Mutating an antibody Fv against a DUF4258 protein

An arginine on a helix of the target was held by two aspartates and a tyrosine of the starting antibody. The target was a DUF4258 domain-containing protein from Bacillota, possibly just one domain of it. All structures and outcomes here were computed, not measured, and real binding may differ.

Target sequence: MLFDIDDIRRALQEDNIQWSGHVLTRMQQREIKVKDVIKCVLSGEIIEYYSSDYPFPSCLIAGRCDNDKVLHVVCSLGEGNVWMITAYYPNTNEWLEDFKTRRR

Starting Fv: VH: EVQLQQSGPELVKPGASVKVSCKASGYTFTDYDMYWVKQSHGKSLEWIGYIDPNDGITSYNQKFKGKATLTVDKSSSTAFMHLNSLTSEDSAVYYCARGLSLNVLAMAYWGQGTSVTVSS VL: DIVLTQSPASLAVSLGQRATISCKASQSLYYMGADSLNWYQQKPGQPPKLLIYAASRLESAIPARFSGSGSGTDFTLNIHPVQEEDAATYYCQQSYTDVQTFGGGTKLEIK

Here is the predicted structure of the unmutated complex.
């Protein structure tokens, strides 16, 4: 296990969260606000790890945002920052109703 | 192993439409954007846009808005590019491509290309 | 849109010598400790092949004679020593913005 959710939350407590123009554009298209992502990370859990990602390993977090919606957030932890990669609302086509288990 | 298999060559008349397919295998189709790239004969590469297969969100180079429409079929792990109102300027080889990883969007995996020829 | 300007448009290099290809971006490509500038090789009738990502990271199975350097706006691809199979067109590409762009290409010939 490379890192856990508490490592990510510590970086957030220090306001060390970074956004790219790409991720912000993707969030805007999906009507996802920065606050939704923060709520997801604070309330959620890591459900998948991508340990071979460069420059830093990344993970998929599932958590709740406003109105009890489940949000998926992909981010990396590196150089004391949480680096945002993407965010989306999962659907039951690809995930079971818990939004934490891939549909087979 | 990641593979992207594109549909065969198209010879079409001006004003027609064409739909190029790109079938993906060897990875979870919905986890990665699918990119599309145009290359006219003897010319540079032009980035067309991407589609996120998870939810169908697209982004286009402004030059291709109204010309190209990107879609996916999740059940067959296939991405599609529809080109409408074809002119000779649309004659090119079209590629689908996937990024190296979630963080690194450099296009590491390419389809073999689909030649589209528009002639009267 | 970010404009990538490659130079030269073509060059001829003797077998075993060094080829140097420049790519200049209209704005910085730096993010997350790396530059989102990638290099591709393309031979006639083939799709592009990724050589280098993040400005300087060699893709799997690419020979060490290929190297990338630079940061921010100025980037360089070096091939040393040049071999016969390196005759190709080389493209830089940025993946920094949502709308990505390619350079105009540089044709390398072996003389």
């Amino acid at each position: 296990m490379l890192f856990d959710i508490d490592d990510i939350r510590r970086a957030l407590q220090e306001d060390n969260i970074q956004w790219s123009g790409h991720v912000l554009t993707r969030m805007q298209q999906r009507e996802i606000k920065v606050k939704d992502v923060i709520k997801c990370v604070l309330s959620g859990e890591i459900i998948e790890y991508y340990s071979s990602d460069y420059p830093f390993p990344s993970c998929l977090i599932a958590g709740r945002c406003d109105n009890d919606k489940v949000l998926h957030v992909v981010c990396s932890l590196g150089e004391g920052n949480v680096w945002m990669i993407t965010a989306y609302y999962p659907n039951t086509n690809e995930w079971l109703e818990d939004f934490k288990t891939r549909r087979r | 192993e990641v593979q992207l298999q594109q549909s065969g060559p198209e010879l079409v008349k001006p004003g027609a439409s064409v739909k190029v397919s790109c079938k993906a295998s060897g990875y979870t189709f919905t986890d990665y954007d699918m990119y599309w790239v145009k290359q006219s004969h003897g010319k540079s590469l032009e980035w067309i846009g991407y589609i996120d297969p998870n939810d169908g969100i697209t982004s286009y180079n402004q030059k291709f808005k109204g010309k190209a429409t990107l879609t996916v079929d999740k059940s067959s792990s296939t991405a599609f590019m529809h080109l409408n109102s074809l002119t000779s300027e649309d004659s090119a080889v079209y590629y689908c491509a996937r990024g190296l990883s979630l963080n690194v969007l450099a296009m590491a995996y390419w389809g073999q290309g689909t030649s589209v020829t528009v002639s009267s | 849109d970010i404009v990538l300007t490659q130079s030269p448009a073509s060059l001829a290099v003797s077998l075993g010598q060094r080829a140097t290809i420049s790519c200049k971006a209209s704005q910085s490509l730096y993010y997350m400790g790396a530059d989102s500038l990638n290099w591709y090789q393309q031979k006639p009738g083939q799709p592009p092949k990724l050589l280098i990502y993040a400005a300087s990271r060699l893709e799997s199975a690419i020979p060490a004679r290929f190297s990338g350097s630079g940061s921010g706006t100025d980037f360089t691809l070096n091939i040393h020593p040049v071999q016969e199979e390196d005759a190709a067109t080389y493209y830089c590409q940025q993946s920094y913005t949502d709308v990505q762009t390619f350079g105009g290409g540089t044709k390398l010939e072996i003389k």

Residues were numbered sequentially along each chain, with the binder's marked VH or VL. That arginine was target R26, which paired with VH D33 and D52. Each step mutated the incumbent, the best design so far, and was compared with it.

Step 1 changed L to T at VH position 102, in CDR-H3, and predicted binding suffered. The leucine had rested against target Y50, whereas the mutant could not be placed reliably. A shorter, more polar side chain may have been a poor partner for that aromatic ring.

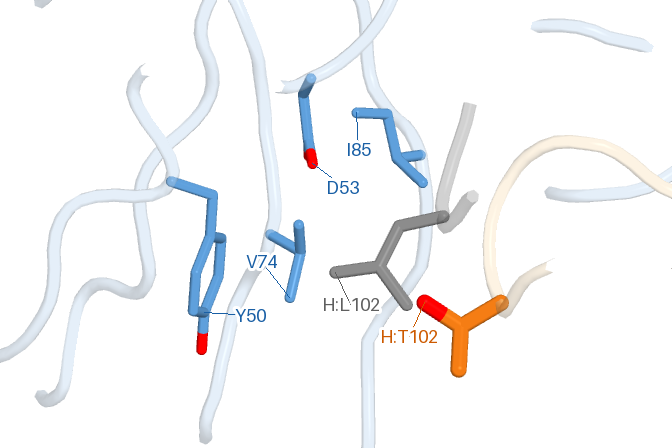
VH L102T near target Y50, D53, V74 and I85, with the old side chain gray, the new one orange and the target's residues blue. In every panel, a dashed line is a polar contact in that particular model; the description keeps to bonds found in a majority of the models.

Step 2 tried N to F at VH position 103, in CDR-H3; binding dropped sharply, per the model. The asparagine had lain against target D53 and I85. No trustworthy pose emerged with phenylalanine, which suggested that a bulky ring without hydrogen-bonding groups did not suit this partly polar spot.

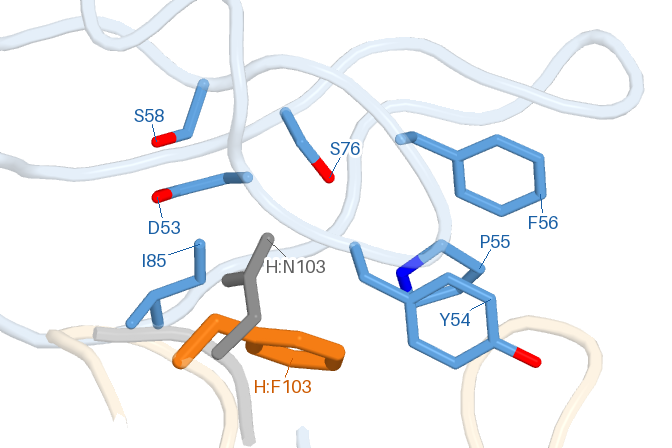
VH N103F with target D53, Y54, F56 and I85.

In step 3, the binder with D to H at VH position 55, in CDR-H2, was predicted to underperform the incumbent by a wide margin. The aspartate had formed a salt bridge with target R30, and the mutant's placement was uncertain. Histidine lacks a negative charge and presumably could not replace that pairing.

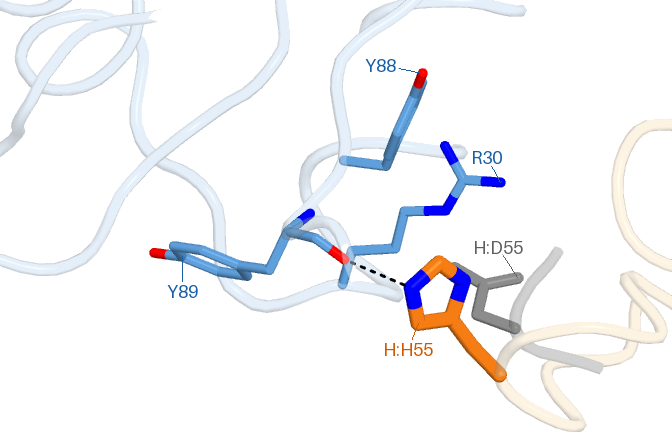
VH D55H with target R30, Y88 and Y89.

Step 4 changed S to G at VH position 101, in CDR-H3, and predicted binding was essentially unaffected. The serine had only grazed target D53, and glycine made no lasting contact, so there was apparently little to lose. The incumbent stayed.

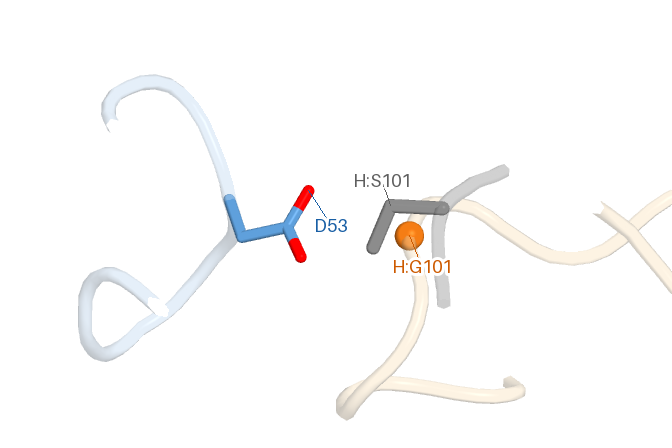
VH S101G with target D53.

Step 5 tried S to R at the same VH position 101; modelled binding fell. The serine's faint contact with target D53 gave way to an unreliable pose. Despite the nearby acid, a positive charge did not help. Since glycine had been tolerated, the likely problem was lack of room.

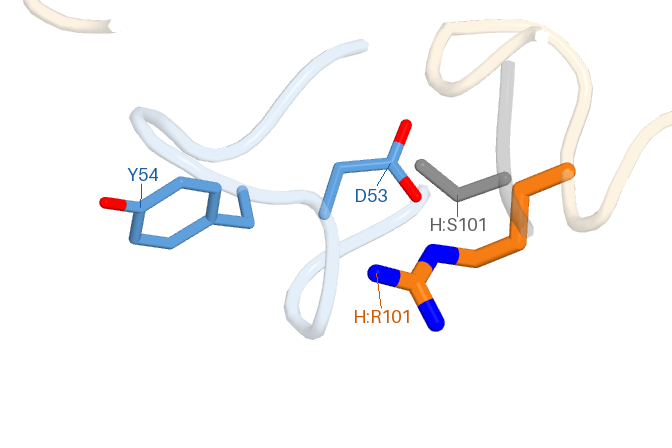
VH S101R with target D53 and Y54.

In step 6, the binder with N to Y at VH position 54, in CDR-H2, was predicted to outbind the incumbent and replaced it. The asparagine had hardly reached target Y88, N91 and E94. Tyrosine lay against Y88 and E94 and hydrogen-bonded to N91 and to the backbone of Y89 and N91. A long ring with a polar tip seemed well matched to this loop. Elsewhere, VH S101 gained a hydrogen bond to target D53, while VH N103 stopped leaning on that residue.

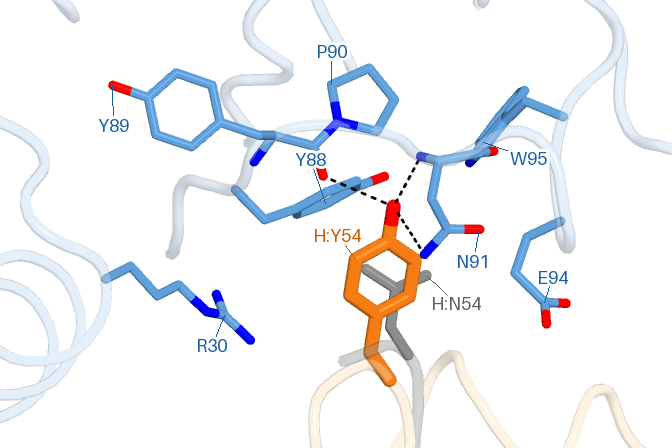
VH N54Y with target Y88, Y89, P90, N91 and E94.

Step 7 changed M to S at VL position 32, in CDR-L1, and predicted binding was about the same. Both side chains touched target W83, so methionine's extra length seemed to add little here. VH L105 gained contact with target H22, and VH V104 lost contact with target Y54. The mutation was not kept.

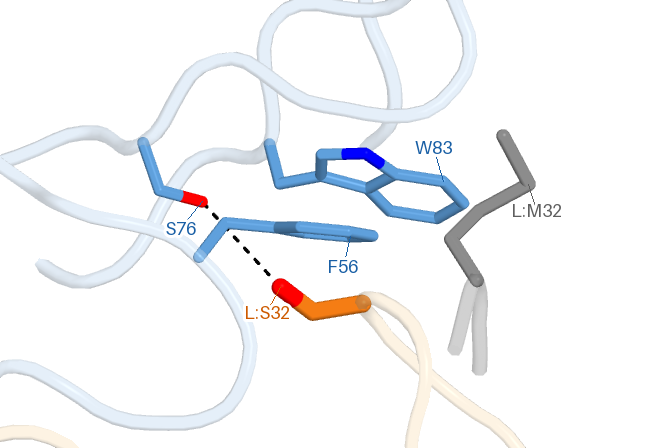
VL M32S with target F56, S76 and W83, the old binder laid onto the new pose.

Step 8 tried N to R at VH position 103; binding declined, per the model. In the incumbent, the asparagine touched target I85 and hydrogen-bonded to the backbone of target Y54. Arginine contacted target D53 and I85 but lacked that bond. VL A34 reached target Y54, while the VH S101 bond to target D53 and the VH Y50 contact with target H22 were lost. As with phenylalanine, size may have been the difficulty.

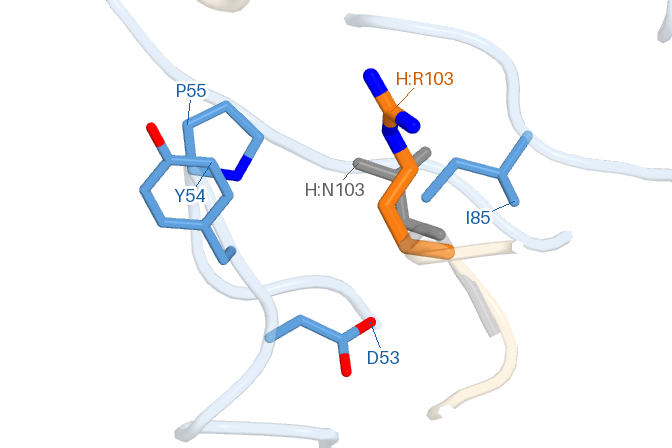
VH N103R with target D53, Y54, P55 and I85.

In step 9, the binder with A to L at VL position 54, in CDR-L2, roughly matched the incumbent in predicted binding and was set aside. Alanine had sat against target Y54, but leucine merely brushed target P55, and VH S101 lost its bond to target D53. The added bulk found no substantial surface to cover.

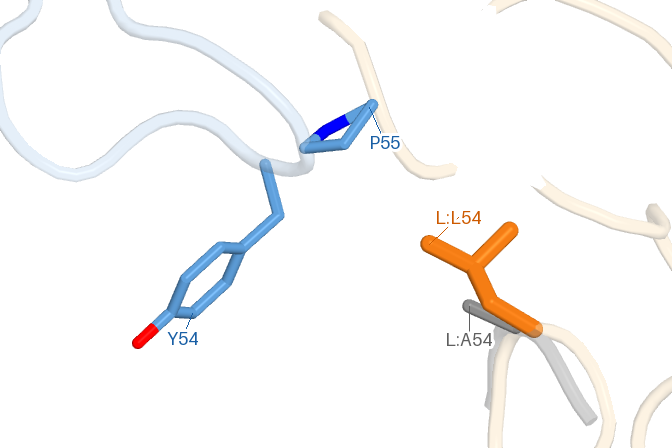
VL A54L with target Y54 and P55.

Step 10 changed Y to L at VH position 50, in CDR-H2, and computed binding hardly moved. The tyrosine had contacted target H22 and R26 and hydrogen-bonded to R26, which leucine scarcely reached. VL D98 gained a salt bridge with target R26, possibly offsetting the loss. The tyrosine stayed.

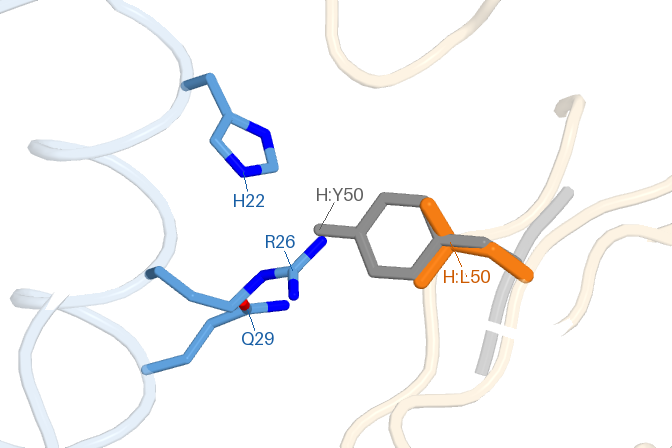
VH Y50L with target H22, R26 and Q29.

Step 11 tried N to K at VH position 103; predicted binding dropped. Lysine kept the asparagine's contact with target I85 and its bond to the target Y54 backbone. It also touched target D53 and hydrogen-bonded to target S76 and the F56 backbone. VL Y30 gained a bond to target E79 and VL M32 reached target I85, but VH S101 lost its bond to target D53 and VH V104 left target Y54. More contacts did not mean a better design. All the larger residues tried here had fared worse, perhaps by disturbing the fit of CDR-H3.

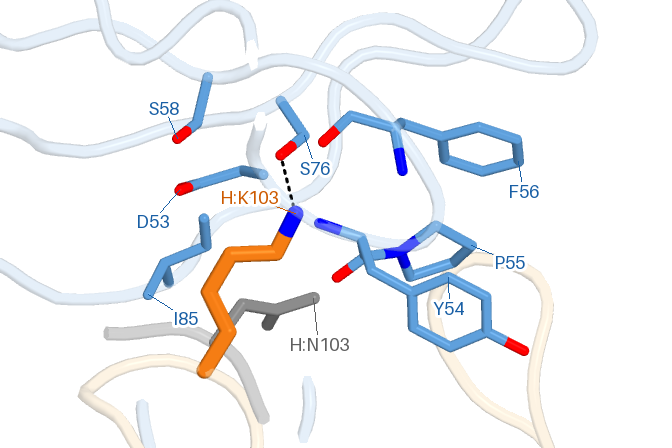
VH N103K with target D53, Y54, F56, S76 and I85.

In step 12, the binder with R to N at VL position 57, in CDR-L2, was predicted to match the incumbent and was not adopted. Both residues lay against target Y54, and asparagine added a hydrogen bond to it. Neither that bond nor the arginine's charge appeared decisive.

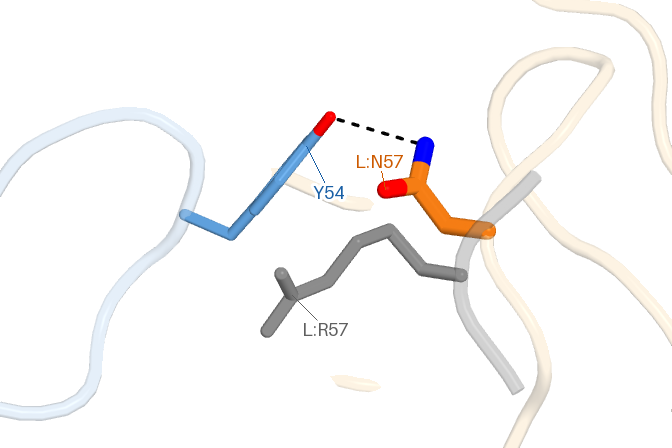
VL R57N with target Y54.

Step 13 changed L to R at VH position 105, in CDR-H3, and predicted binding improved, giving a new incumbent. Leucine had been at the very edge of contact with target H22, whereas arginine settled against it. No salt bridge appeared, so the benefit plausibly came from longer reach and a flat guanidinium group that can lie against a ring.

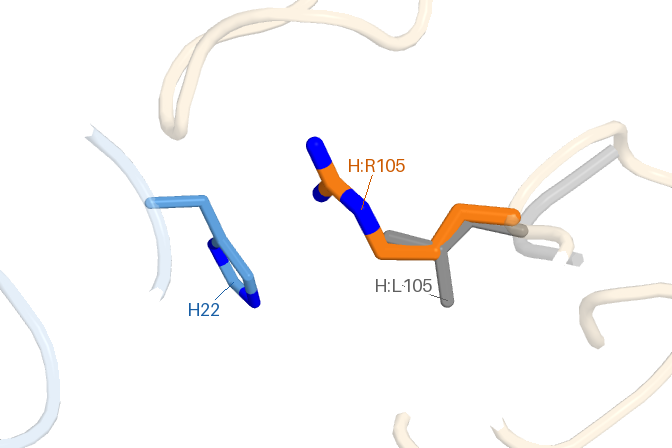
VH L105R with target H22.

Step 14 tried D to E at VH position 55; binding weakened, per the model. Glutamate kept the salt bridge with target R30 and added side-chain contact, but a salt bridge between framework residue VH K74 and target E94 disappeared. Taken with the histidine result, this suggested that the position needed aspartate's short length as well as its charge.

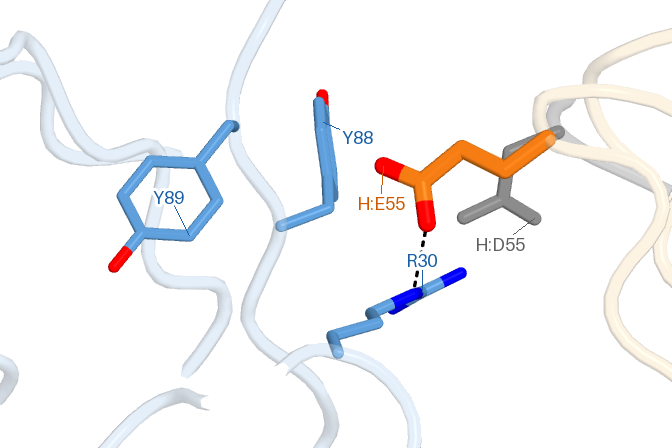
VH D55E with target R30, Y88 and Y89.

In step 15, the binder with M to S at VL position 32 was predicted to outbind the incumbent and took its place. Methionine had by then been touching target P55, F56, W83 and I85. Serine kept only W83, while VL Y31 gained a hydrogen bond to the target Q18 backbone. The contacts did not readily explain the gain. The same mutation had been neutral before VH R105 arrived, so its effect may have depended on context.

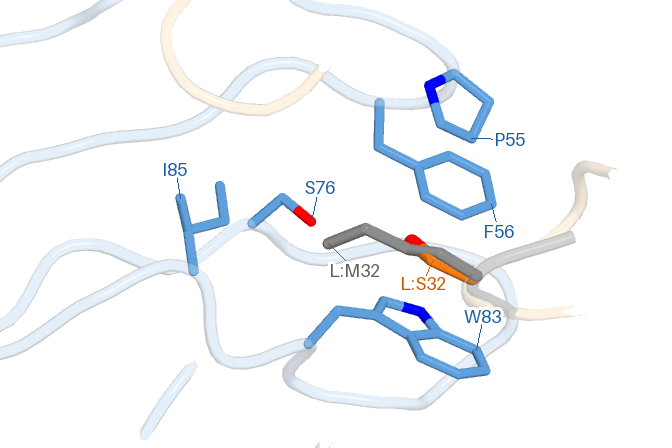
VL M32S with target P55, F56, W83 and I85.

Step 16 changed G to F at VL position 33, in CDR-L1, and predicted binding improved, so the mutation was carried forward. Glycine had only skimmed target P55 and F56. Phenylalanine lay against target F56, E79 and W83, and VL Y31 gained a bond to the target W19 backbone. The new ring probably helped by covering aromatic surface that glycine had left open.

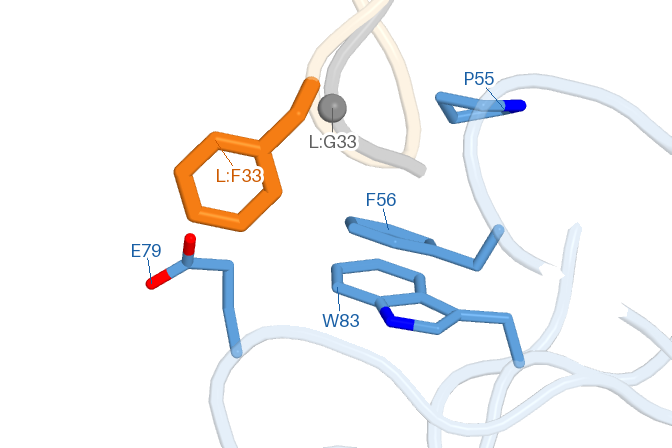
VL G33F with target P55, F56, E79 and W83.

Step 17 tried I to V at VH position 57, in CDR-H2, together with S to M at VL position 32; modelled binding rose, and both were kept. Valine retained isoleucine's contact with target Q29 but not with R30. The restored methionine touched target P55 and F56 as well as W83, the serine's sole partner. VH K74 regained its salt bridge with target E94. Neither mutation was tested alone on this incumbent, so neither could be given the credit.

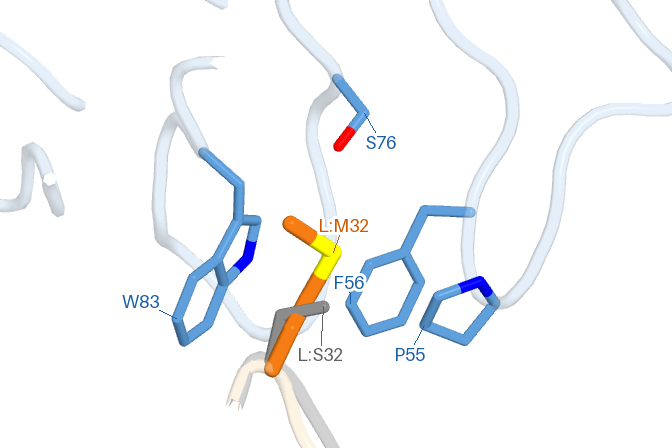
VL S32M, one of the paired mutations, with target P55, F56, S76 and W83.

That design was the best overall, with a confidently modelled interface and far better predicted binding than the start. It carried N to Y at position 54, I to V at position 57 and L to R at position 105 in VH, and G to F at position 33 in VL.

Final Fv: VH: EVQLQQSGPELVKPGASVKVSCKASGYTFTDYDMYWVKQSHGKSLEWIGYIDPYDGVTSYNQKFKGKATLTVDKSSSTAFMHLNSLTSEDSAVYYCARGLSLNVRAMAYWGQGTSVTVSS VL: DIVLTQSPASLAVSLGQRATISCKASQSLYYMFADSLNWYQQKPGQPPKLLIYAASRLESAIPARFSGSGSGTDFTLNIHPVQEEDAATYYCQQSYTDVQTFGGGTKLEIK

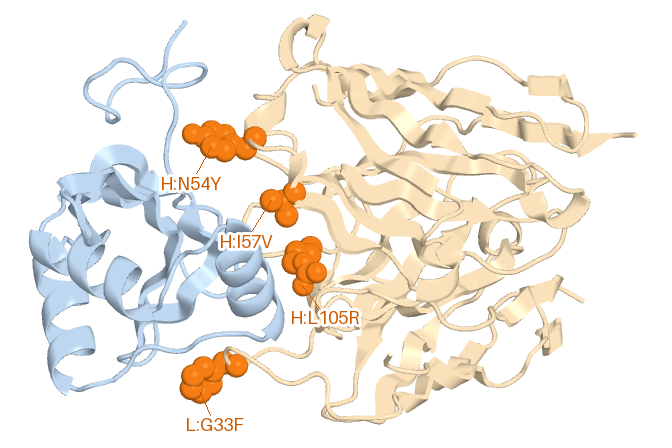
The whole final complex, with the target pale blue, the binder pale orange and the side chains that differ from the start as orange spheres.

The predictions favored short acids facing the target's helical arginines, with VH D33, D52 and D55 serving R26 and R30. Of these, only D55 was varied, and neither histidine nor glutamate could stand in for it. They also favored larger side chains at certain spots that had been barely in contact: tyrosine at VH 54 for the target's Y88 to E94 stretch, arginine at VH 105 for target H22, and phenylalanine at VL 33 for target F56 and W83. Untested contacts from VH D31 to target R102, VL Y31 to target W19, S20 and W83, and VL D98 to target H22 persisted from start to finish.

In the middle of CDR-H3, the predictions favored a small residue at VH 101, leucine over threonine at VH 102 against target Y50, and a compact asparagine at VH 103. Bulky or long basic residues were best avoided at VH 101 and 103, even with target D53 close by. VH 50, VL 54 and VL 57 tolerated the substitutions tried without gaining from them, and the choice between methionine and serine at VL 32 appeared to depend on the rest of the design.